# A Nanobody on the Sheet Face and Tail of a Sulfur Carrier Protein

How can a binder hold a surface that is greasy in the middle, polar around the edge and loose at one end? The target is the molybdopterin synthase sulfur carrier subunit from Planctomycetota, a small protein whose C-terminal glycine pair carries sulfur for molybdenum cofactor synthesis. The binder is a nanobody, which has three loops (CDR1, CDR2 and CDR3) to meet this mixture of oily side chains, amide groups and a nearly bare tail. Every structure and every ranking here is computed; none comes from a measured affinity.

Target sequence: MIRVEFYGIARARAGVAQVDIEAATLGAAVNLLGQKFPDLASECFQGQQLRSGYLANINGQQFTTDASHQLLDGDNLLILSADAGG

Starting nanobody sequence: QVQLQESGGGLVQAGGSLTLSCAVSGLSLHNKVVGWFRQAPGKEREFVAAIMFIIGVAYYTDSVKGRFTISRDNAKNTVFLQMNSLKPEDTAVYYCAAFKPRPGANLNDENSYSYWGQGTQVTVSS

Modelled complex:
């Protein structure tokens, strides 16, 4: 079980602050989230990838966009904008 | 030019408190991670705490959880580290650092940080 937290634009598009999912990779997580939240998918995702300008953060430590990045049970996944203005 | 200026260090007795500040000029912190690292004499520099400035979410190394609080003042482009219940083991030079989030970067890895302050000494006497 992965805890997914949404912030900024991603939170607005998802309509919730967080959700729990089962996914073994970032790409699988993005796919499941896009199925559950179509507005999130249209703004933040392109297929199983994050759109340019968005990043994932894993456990408050590592930033990544790699769809093959493994997720472990108990991981916390943040979806963030990399380009917050300017 | 980018400058990170730490302040608020000093000598304090064990159990006491200090607040460190990191004022930043030449760089907007809005889309940055800001972290605090420390280096004790004879030891390698280690991660203390960081905040994702965009979302205000903070992370701490285990030895400071519950005692230290990192916060921000967006209007002043400044980050603070409130240090409570200080121990002699907290004695170190404390450095402020920042980076723009990018794939592969890690909040607790000093090599991810692009901008560094000069450090401020914190000394905790028993």
């Amino acid at each position: 079980m992965i805890r997914v937290e949404f912030y900024g634009i991603a939170r607005a598009r998802a309509g919730v602050a967080q959700v729990d999912i089962e996914a073994a990779t970032l790409g699988a997580a993005v796919n499941l989230l896009g199925q559950k939240f179509p507005d999130l998918a249209s703004e933040c995702f392109q297929g199983q990838q994050l759109r340019s300008g968005y990043l994932a953060n894993i456990n408050g430590q590592q930033f990544t966009t790699d769809a093959s990045h493994q997720l472990l049970d108990g991981d916390n996944l943040l979806i963030l904008s990399a380009d917050a203005g300017g | 030019q980018v400058q990170l200026q730490e302040s608020g260090g000093g000598l304090v007795q064990a159990g006491g408190s200090l607040t460190l500040s990191c004022a930043v000029s030449g760089l907007s912190l809005h889309n940055k991670v800001v972290g605090w690292f420390r280096q004790a004499p004879g030891k390698e520099r280690e991660f203390v705490a960081a905040i994702m400035f965009i979302i205000g979410v903070a992370y701490y190394t285990d030895s400071v959880k519950g005692r230290f609080t990192i916060s921000r003042d967006n209007a002043k482009n400044t980050v603070f580290l409130q240090m409570n219940s200080l121990k002699p083991e907290d004695t170190a030079v404390y450095y402020c650092a920042a980076f723009k989030p990018r794939p592969g970067a890690n909040l607790n890895d000093e090599n991810s940080y692009s901008y560094w302050g000069q450090g401020t000494q914190v000394t905790v006497s028993s």

Residues are numbered sequentially along each chain, not by an antibody scheme. On the target, Y7, L55, F63, L78 and L80 supply the hydrophobic surface. N57, Q61 and Q62 are polar, D83 is acidic, and A84, G85 and G86 form the tail. In the starting design, CDR2 and CDR3 of the binder cover most of this ground, while CDR1 reaches F63 and A84. The starting design is the first template, and a variant replaces it only when its predicted binding is better.

## 1. What does R102→P do in CDR3?

The binder's R102 sits near the middle of CDR3 and makes only slight contact with target L55 and F63. With proline there, predicted affinity falls, and the template stays as it was.

P102 keeps a faint contact with F63 alone, and the neighboring binder residue F99 no longer rests against F63. That second loss may matter more than the first, since an aromatic side chain leaves a hydrophobic surface.

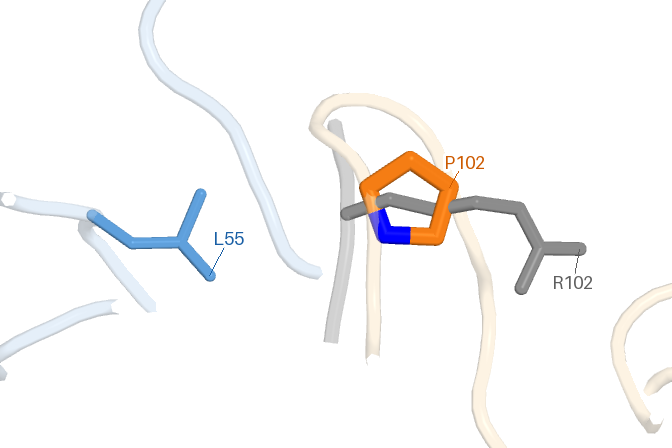
Close-up of R102→P with target residue L55, showing the old side chain in gray, the new one in orange and the target in blue. These views use one predicted model apiece and draw its polar contacts as dashes; the discussion ignores those that don't recur across predictions.

## 2. Can M52→Q/P101→W suit the hydrophobic center?

M52, in CDR2, lies against target N57, F63 and L78. P101, in CDR3, also covers F63. This double variant scores far below the template, which is kept.

The model does not settle on a reliable placement for either new side chain, so no new contacts can be read. A polar glutamine and a bulky tryptophan may both fit this crowded, oily patch poorly, but the pair does not show which one does the harm.

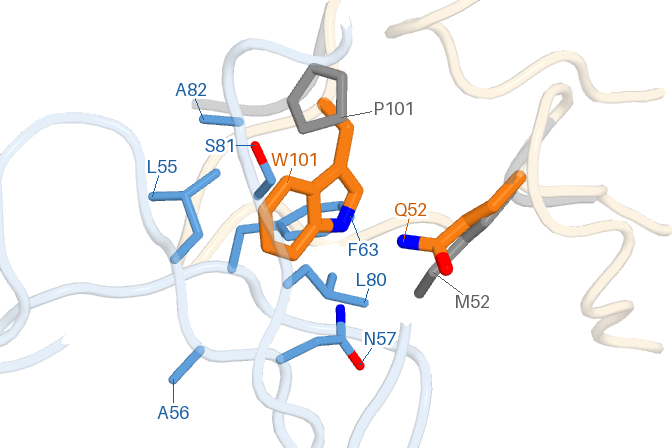
Close-up of M52→Q/P101→W laid onto the earlier design's pose, with target residues including L55, N57, F63 and L80.

## 3. Is leucine equivalent to isoleucine in I55→L?

The binder's I55, in CDR2, rests on target Y7. Leucine has the same atoms in a different branching pattern, yet computed binding goes down, and the template is retained.

The new leucine still touches Y7 and also reaches target L80, while H30 in CDR1 loses its contact with A84. The replaced position gains hydrophobic contact, so the contacts do not clearly explain the drop.

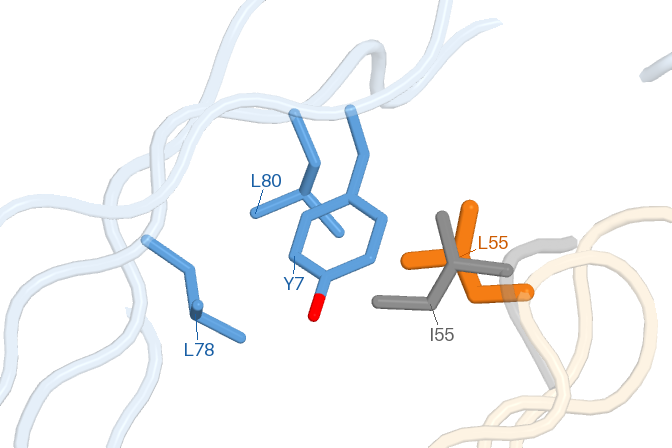
Close-up of I55→L with target residues Y7, L78 and L80.

## 4. What follows from giving position 104 a side chain, G104→N?

G104, in CDR3, pairs with target F63 through hydrogen bonding between the two backbones. Replacing it with asparagine is predicted to boost binding, so N104 enters the template.

The backbone pairing with F63 remains, and no steady contact from the asparagine side chain appears. The listed contacts therefore do not say where the gain comes from.

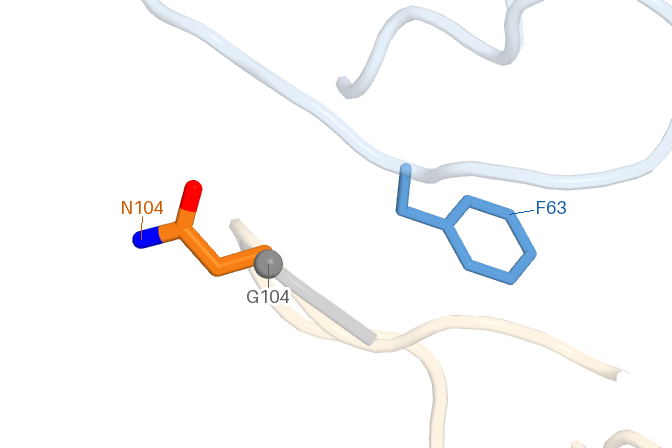
Close-up of G104→N with target residue F63.

## 5. How does CDR3 respond to P103→Y/N106→D?

P103 rests on target L55, and N106 lies against Q61. With both replacements made, predicted affinity is far lower, and the template does not change.

Y103 still covers L55 and adds T65, whereas D106 makes only slight contact with Q61. The new negative charge gains no evident partner, which may contribute, but the two effects cannot be separated.

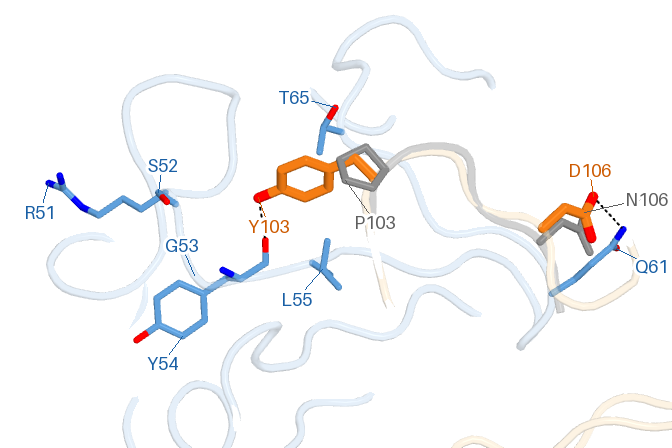
Close-up of P103→Y/N106→D with target residues including L55, Q61 and T65.

## 6. Can two side chains be trimmed at once, as in V57→S/A105→G?

In the template, V57 of CDR2 rests on target L78, and A105 of CDR3 forms a backbone-to-backbone hydrogen bond with F63. The smaller pair leaves predicted affinity about level, and the template is not replaced.

S57 has no lasting contact with the target. G105 keeps the pairing with F63, and its backbone also bonds to Q62. The backbone of N104 and the side chain of N106 gain hydrogen bonds to Q62 as well, while Y59 gives up its hydrogen bond and packing at Q61 for contact with G60. The new polar contacts may offset what is lost.

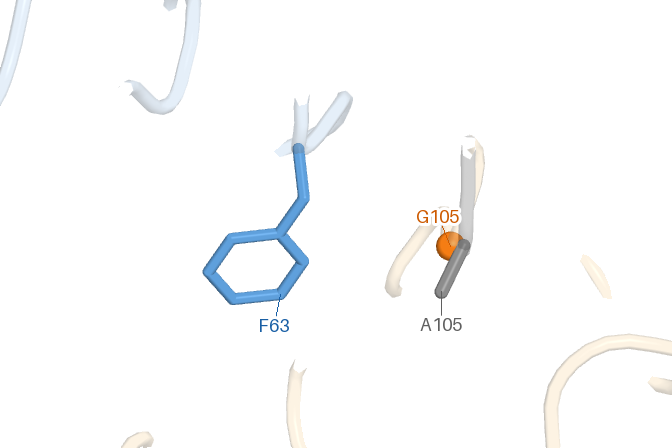
Close-up of A105→G with target residue F63.

## 7. Could an aromatic ring replace a flexible chain in M52→Y?

M52 now touches target N57, G60, F63 and L78. Tyrosine in its place is predicted to diminish binding by a large margin, so methionine stays in the template.

Y52 covers F63 and L80 but loses the other contacts. Nearby, V57 leaves L78, and Y59 trades its hydrogen bond and packing at Q61 for contact with G60. A rigid ring with a polar hydroxyl may fit this spot less well than methionine's slim, flexible chain.

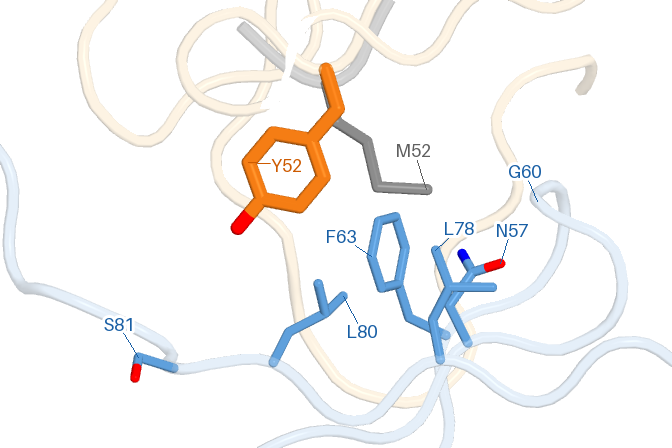
Close-up of M52→Y with target residues including N57, G60, F63, L78 and L80.

## 8. Does a larger ring help in Y59→W?

Y59, in CDR2, packs against target Q61 and hydrogen-bonds to it. With tryptophan, computed binding goes down sharply, and the template carries on with tyrosine.

W59 rests on G60 instead. M52 loses N57 and G60 while gaining L80, and V57 loses L78. The added bulk may be disturbing its CDR2 neighbors, as the scattered changes suggest.

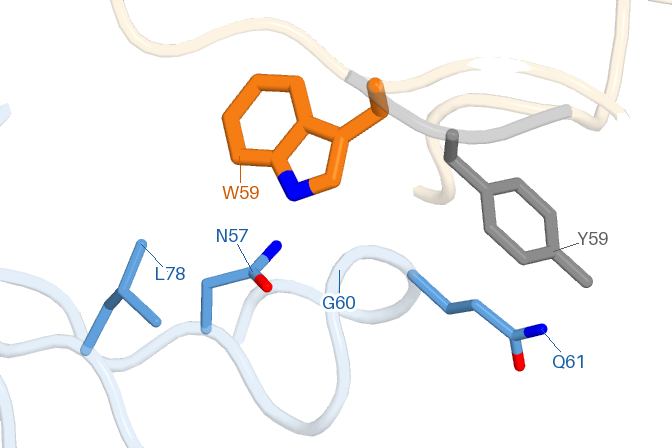
Close-up of Y59→W with target residues N57, G60, Q61 and L78.

## 9. Will other aliphatic side chains serve in P103→L/L107→I?

P103 covers target L55. L107, further along CDR3, lies against G60, Q61 and F63 and pairs with Q61 through the backbone. This variant scores far below the template, which remains in place.

L103 moves to T64 and T65. I107 keeps the backbone pairing but touches only F63 with its side chain, while Y59 gains contact with G60. Leucine's oily surface may be less suited to the more polar threonines, though the pair does not reveal how much each replacement costs.

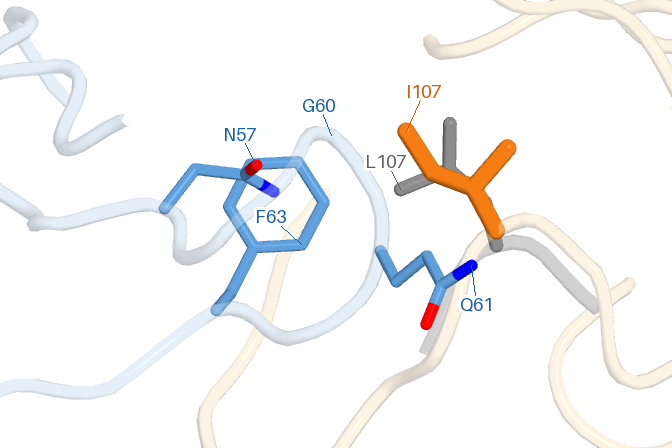
Close-up of L107→I with target residues N57, G60, Q61 and F63.

## 10. What if the ring facing F63 becomes a charge, F99→R?

The binder's F99, in CDR3, sets its aromatic side chain against target F63. Once arginine takes its place, predicted affinity falls steeply, and F99 is kept.

The model gives no dependable position for R99, so its contacts cannot be described. A likely reason for the drop is that a charged chain replaces an aromatic one beside a hydrophobic partner.

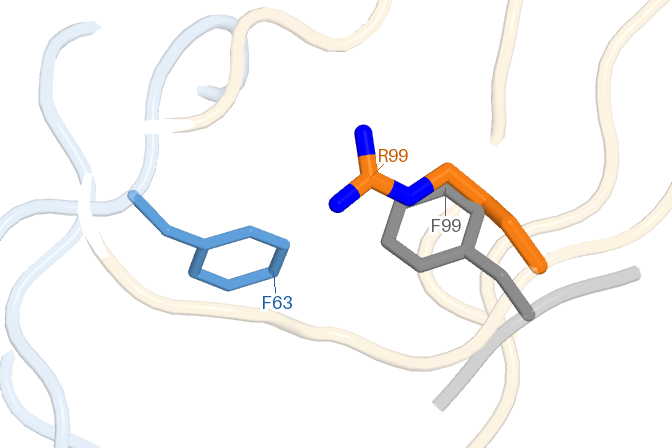
Close-up of F99→R with target residue F63.

## 11. Is a smaller hydrophobic group enough in F99→V/P101→V?

Both F99 and P101 rest on target F63 in the template. For the double valine variant, predicted affinity is much lower, and neither replacement is adopted.

V99 holds no stable contact with the target, whereas V101 touches L55 and F63. Y59 gains G60, P103 gains T65, and the backbone of A105 bonds to Q62. Valine may be too small to cover F63 as phenylalanine does, although the simultaneous change at 101 keeps this uncertain.

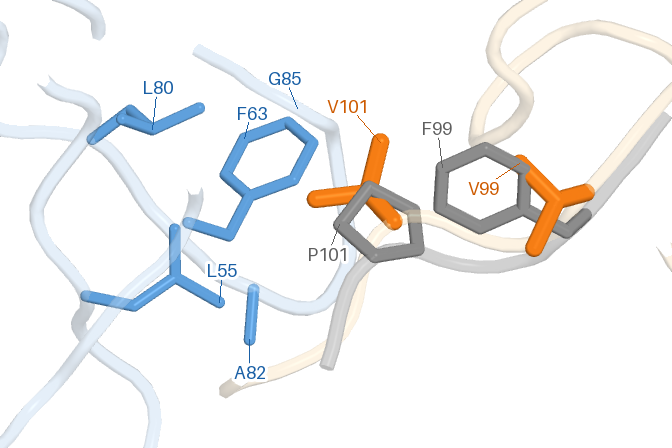
Close-up of F99→V/P101→V with target residues including L55, F63 and L80.

## 12. What does A105→G do on its own?

A105 contributes a backbone-to-backbone hydrogen bond with target F63. This single replacement is computed to bind about as well as the template, which keeps its alanine.

G105 preserves the pairing, while N104's backbone and N106's side chain gain hydrogen bonds to Q62. The small methyl group of alanine seems to add little, because the contact at this position is made by the backbone.

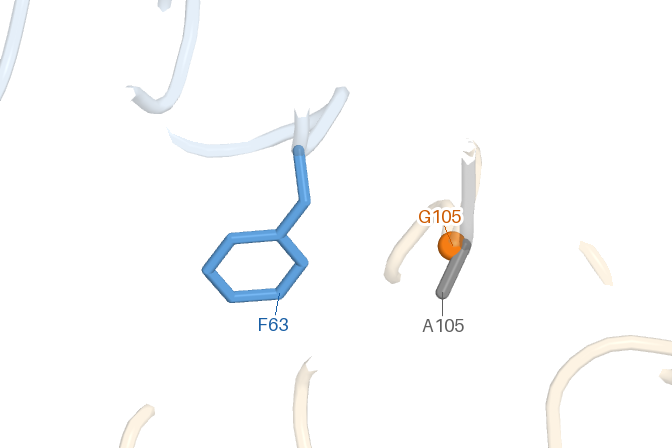
Close-up of A105→G alone, with target residue F63.

## 13. Does the lysine matter in K100→P?

K100, in CDR3, formed a salt bridge with target D83 in the starting design, but in the current template it only grazes A82. Proline here scores below the template, so the lysine stays.

P100 has no lasting contact with the target. Losing a positive charge near an acidic residue may explain the decline, though the template's own contacts do not show the salt bridge.

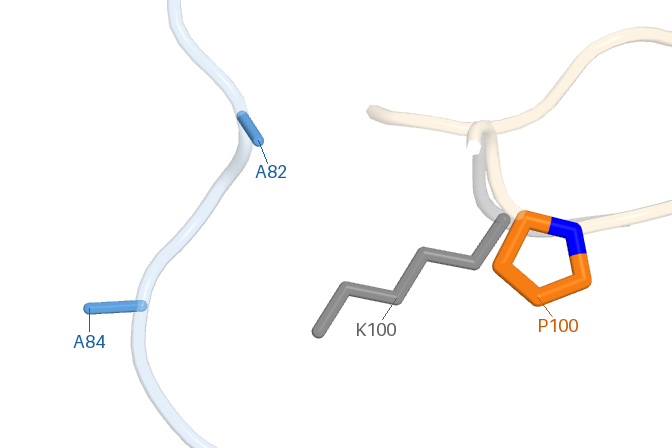
Close-up of K100→P with target residues A82 and A84.

## 14. What can a long, charged side chain do in N106→R?

N106 rests on target Q61. When arginine replaces it, predicted affinity rises, and R106 joins N104 in the template.

The new side chain packs along Q62 and hydrogen-bonds to it, leaving Q61. Arginine's length and polarity plausibly suit this amide-rich edge better than the shorter asparagine.

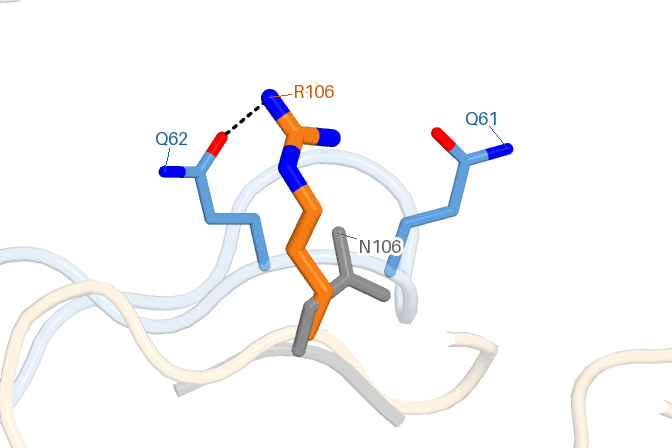
Close-up of N106→R with target residues Q61 and Q62.

## 15. What comes of enlarging two loops in I54→F/P101→M?

I54, in CDR2, has no steady contact with the target, while P101 covers F63. Together, the replacements are predicted to boost binding, and both pass into the template.

F54 settles against A84 and G85 in the target's tail. M101 keeps F63 and adds L80. Y59 gains G60 but loses its hydrogen bond to Q61, and M52 loses N57. The larger hydrophobic side chains probably help by covering more of the target, but the share owed to each is unknown.

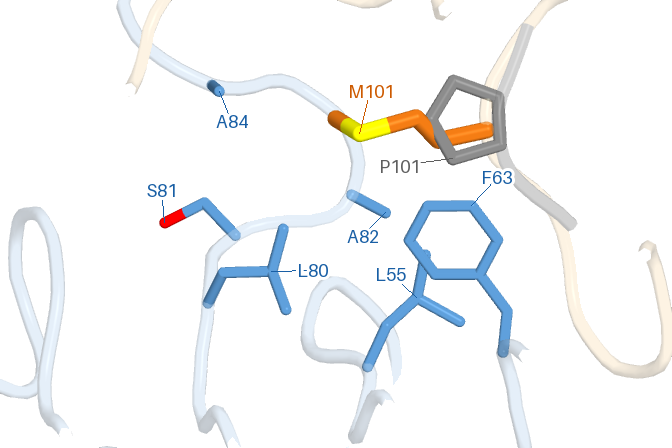
Close-up of P101→M with target residues including L55, F63, L80 and A84.

## 16. Is the side chain at 52 needed, or will M52→G do?

In this template M52 lies against target G60 and F63. With glycine, computed binding goes down by a large amount, and M52 is retained.

G52 makes no steady contact with the target. Since glycine has no side chain to cover F63, the lost hydrophobic contact is a reasonable explanation.

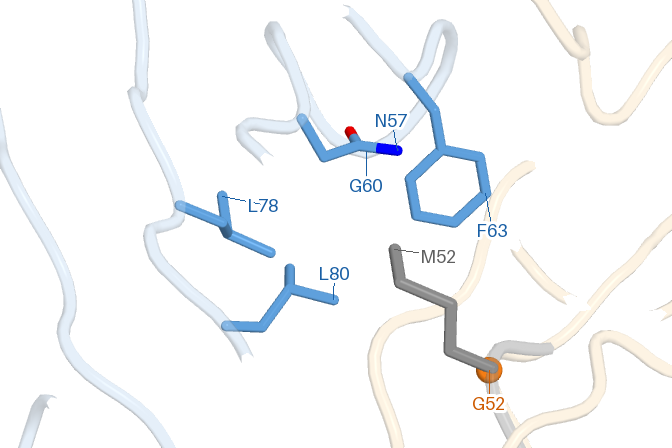
Close-up of M52→G with target residues including G60, F63 and L78.

## 17. Do extra charges improve CDR3 in N104→D/L107→R?

N104 pairs with target F63 through the backbone. L107 pairs with Q61 in the same way, and its side chain rests on Q61 and F63. The charged pair is predicted to diminish binding, and the template is unchanged.

D104 keeps its pairing. R107 keeps its own, adds a backbone hydrogen bond to Q61, and uses its side chain to bond to the backbone of G60 while packing on G60 and Q61. M52 gains N57, and N108's backbone bonds to Q61. Against this, F54 loses G85, V57 loses L78, and Y59 loses its packing on Q61. The contacts do not settle which change is responsible.

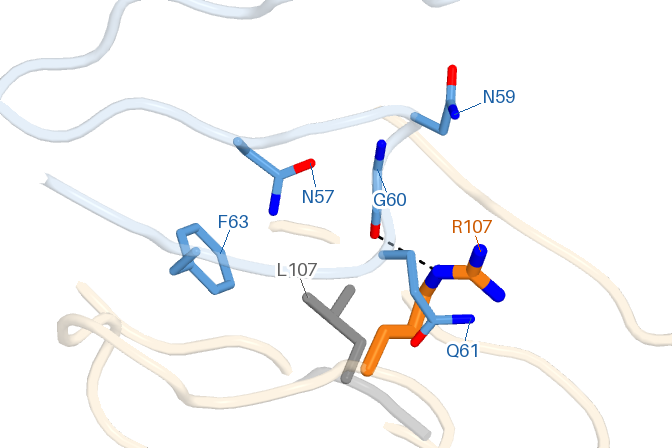
Close-up of L107→R with target residues N57, N59, G60, Q61 and F63.

## 18. How much does the leucine side chain contribute, judging by L107→A?

L107 pairs with target Q61 through the backbone and covers Q61 and F63 with its side chain. Alanine gives essentially the same predicted affinity, so the template keeps leucine.

A107 retains the pairing and its contact with Q61 but no longer reaches F63, while M52 gains N57. The surviving backbone pairing may be why the smaller side chain costs so little.

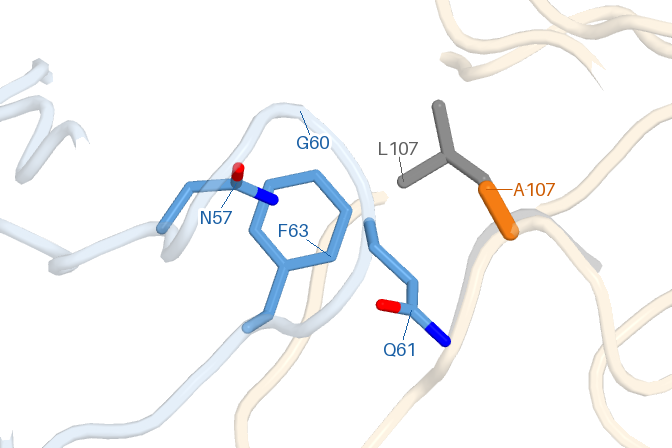
Close-up of L107→A with target residues N57, G60, Q61 and F63.

## 19. Can CDR2 exchange its roles in I55→F/Y59→K?

I55 rests on target Y7, and Y59 lies against G60 and Q61. After both replacements, predicted affinity barely moves, and the template stands.

F55 spreads over Y7, L80, S81 and A84, while K59 keeps only Q61. M52 gains N57, but F54 loses G85 and M101 loses L80. The larger ring's added contact may balance the losses elsewhere, though neither replacement has been isolated.

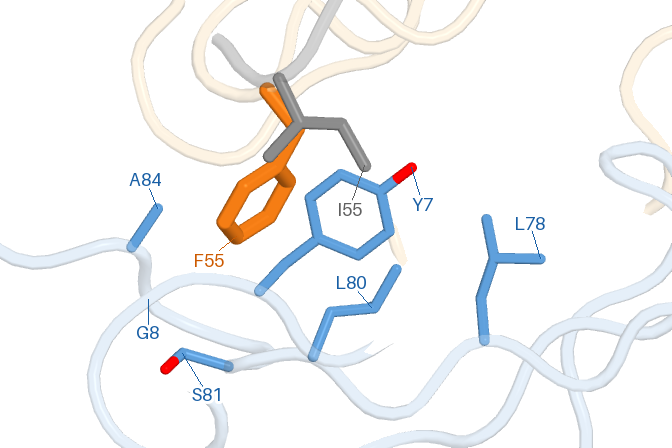
Close-up of I55→F with target residues including Y7, L80, S81 and A84.

## What does this target want from a binder?

The best design overall is the template carrying I54→F, P101→M, G104→N and N106→R. Its predicted affinity is far higher than that of the starting nanobody, and its modelled interface is confident.

Final nanobody sequence: QVQLQESGGGLVQAGGSLTLSCAVSGLSLHNKVVGWFRQAPGKEREFVAAIMFFIGVAYYTDSVKGRFTISRDNAKNTVFLQMNSLKPEDTAVYYCAAFKMRPNARLNDENSYSYWGQGTQVTVSS

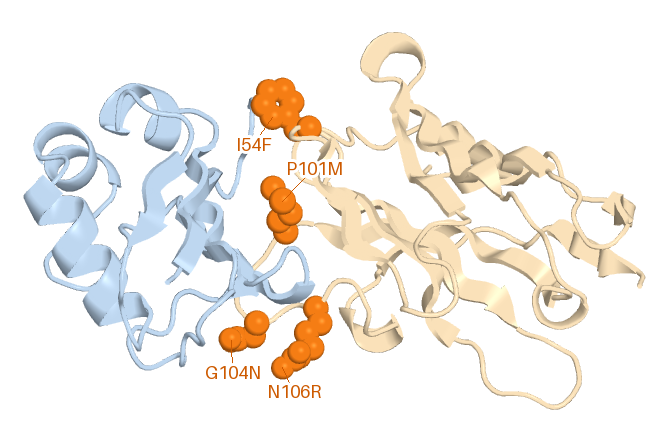
The whole final complex, with the target in pale blue, the binder in pale orange and the side chains that differ from the start shown as orange spheres.

The predictions favor a hydrophobic core built around target F63. Binder position 99 wants a large aromatic side chain: arginine is strongly disfavored, and valine fares badly alongside a second change. Position 52 wants methionine's flexible, hydrophobic chain, since tyrosine and glycine each cost a great deal, and glutamine appears in a losing pair. At 101, methionine is favored in combination with F54, which covers the target's tail. Tryptophan and valine at 101 occur only in pairs that do poorly.

CDR3 should also keep its backbone pairing with F63 and Q61. Asparagine is favored over glycine at 104, for reasons the contacts leave open. Position 105 tolerates glycine, and 107 tolerates alanine, so those side chains seem less important than the backbone beneath them. At 106, a long, polar, positively charged arginine suits Q62, whereas aspartate belongs to a strongly disfavored pair. Proline is the safer choice at 103, because both variants that replace it do much worse, though each also carries another change.

Around this core, the predictions favor keeping K100 and R102 over proline. At 55, isoleucine is preferred to leucine, while phenylalanine is tolerated together with K59. Tyrosine at 59 is much preferred to tryptophan, and serine at 57 is tolerated together with G105. H30, N31 and V33 also touch the target in the final model, but no replacement tests them. The main things to avoid are losing hydrophobic cover over F63, crowding CDR2 with tryptophan at 59, and assuming that added hydrogen bonds will by themselves improve predicted binding.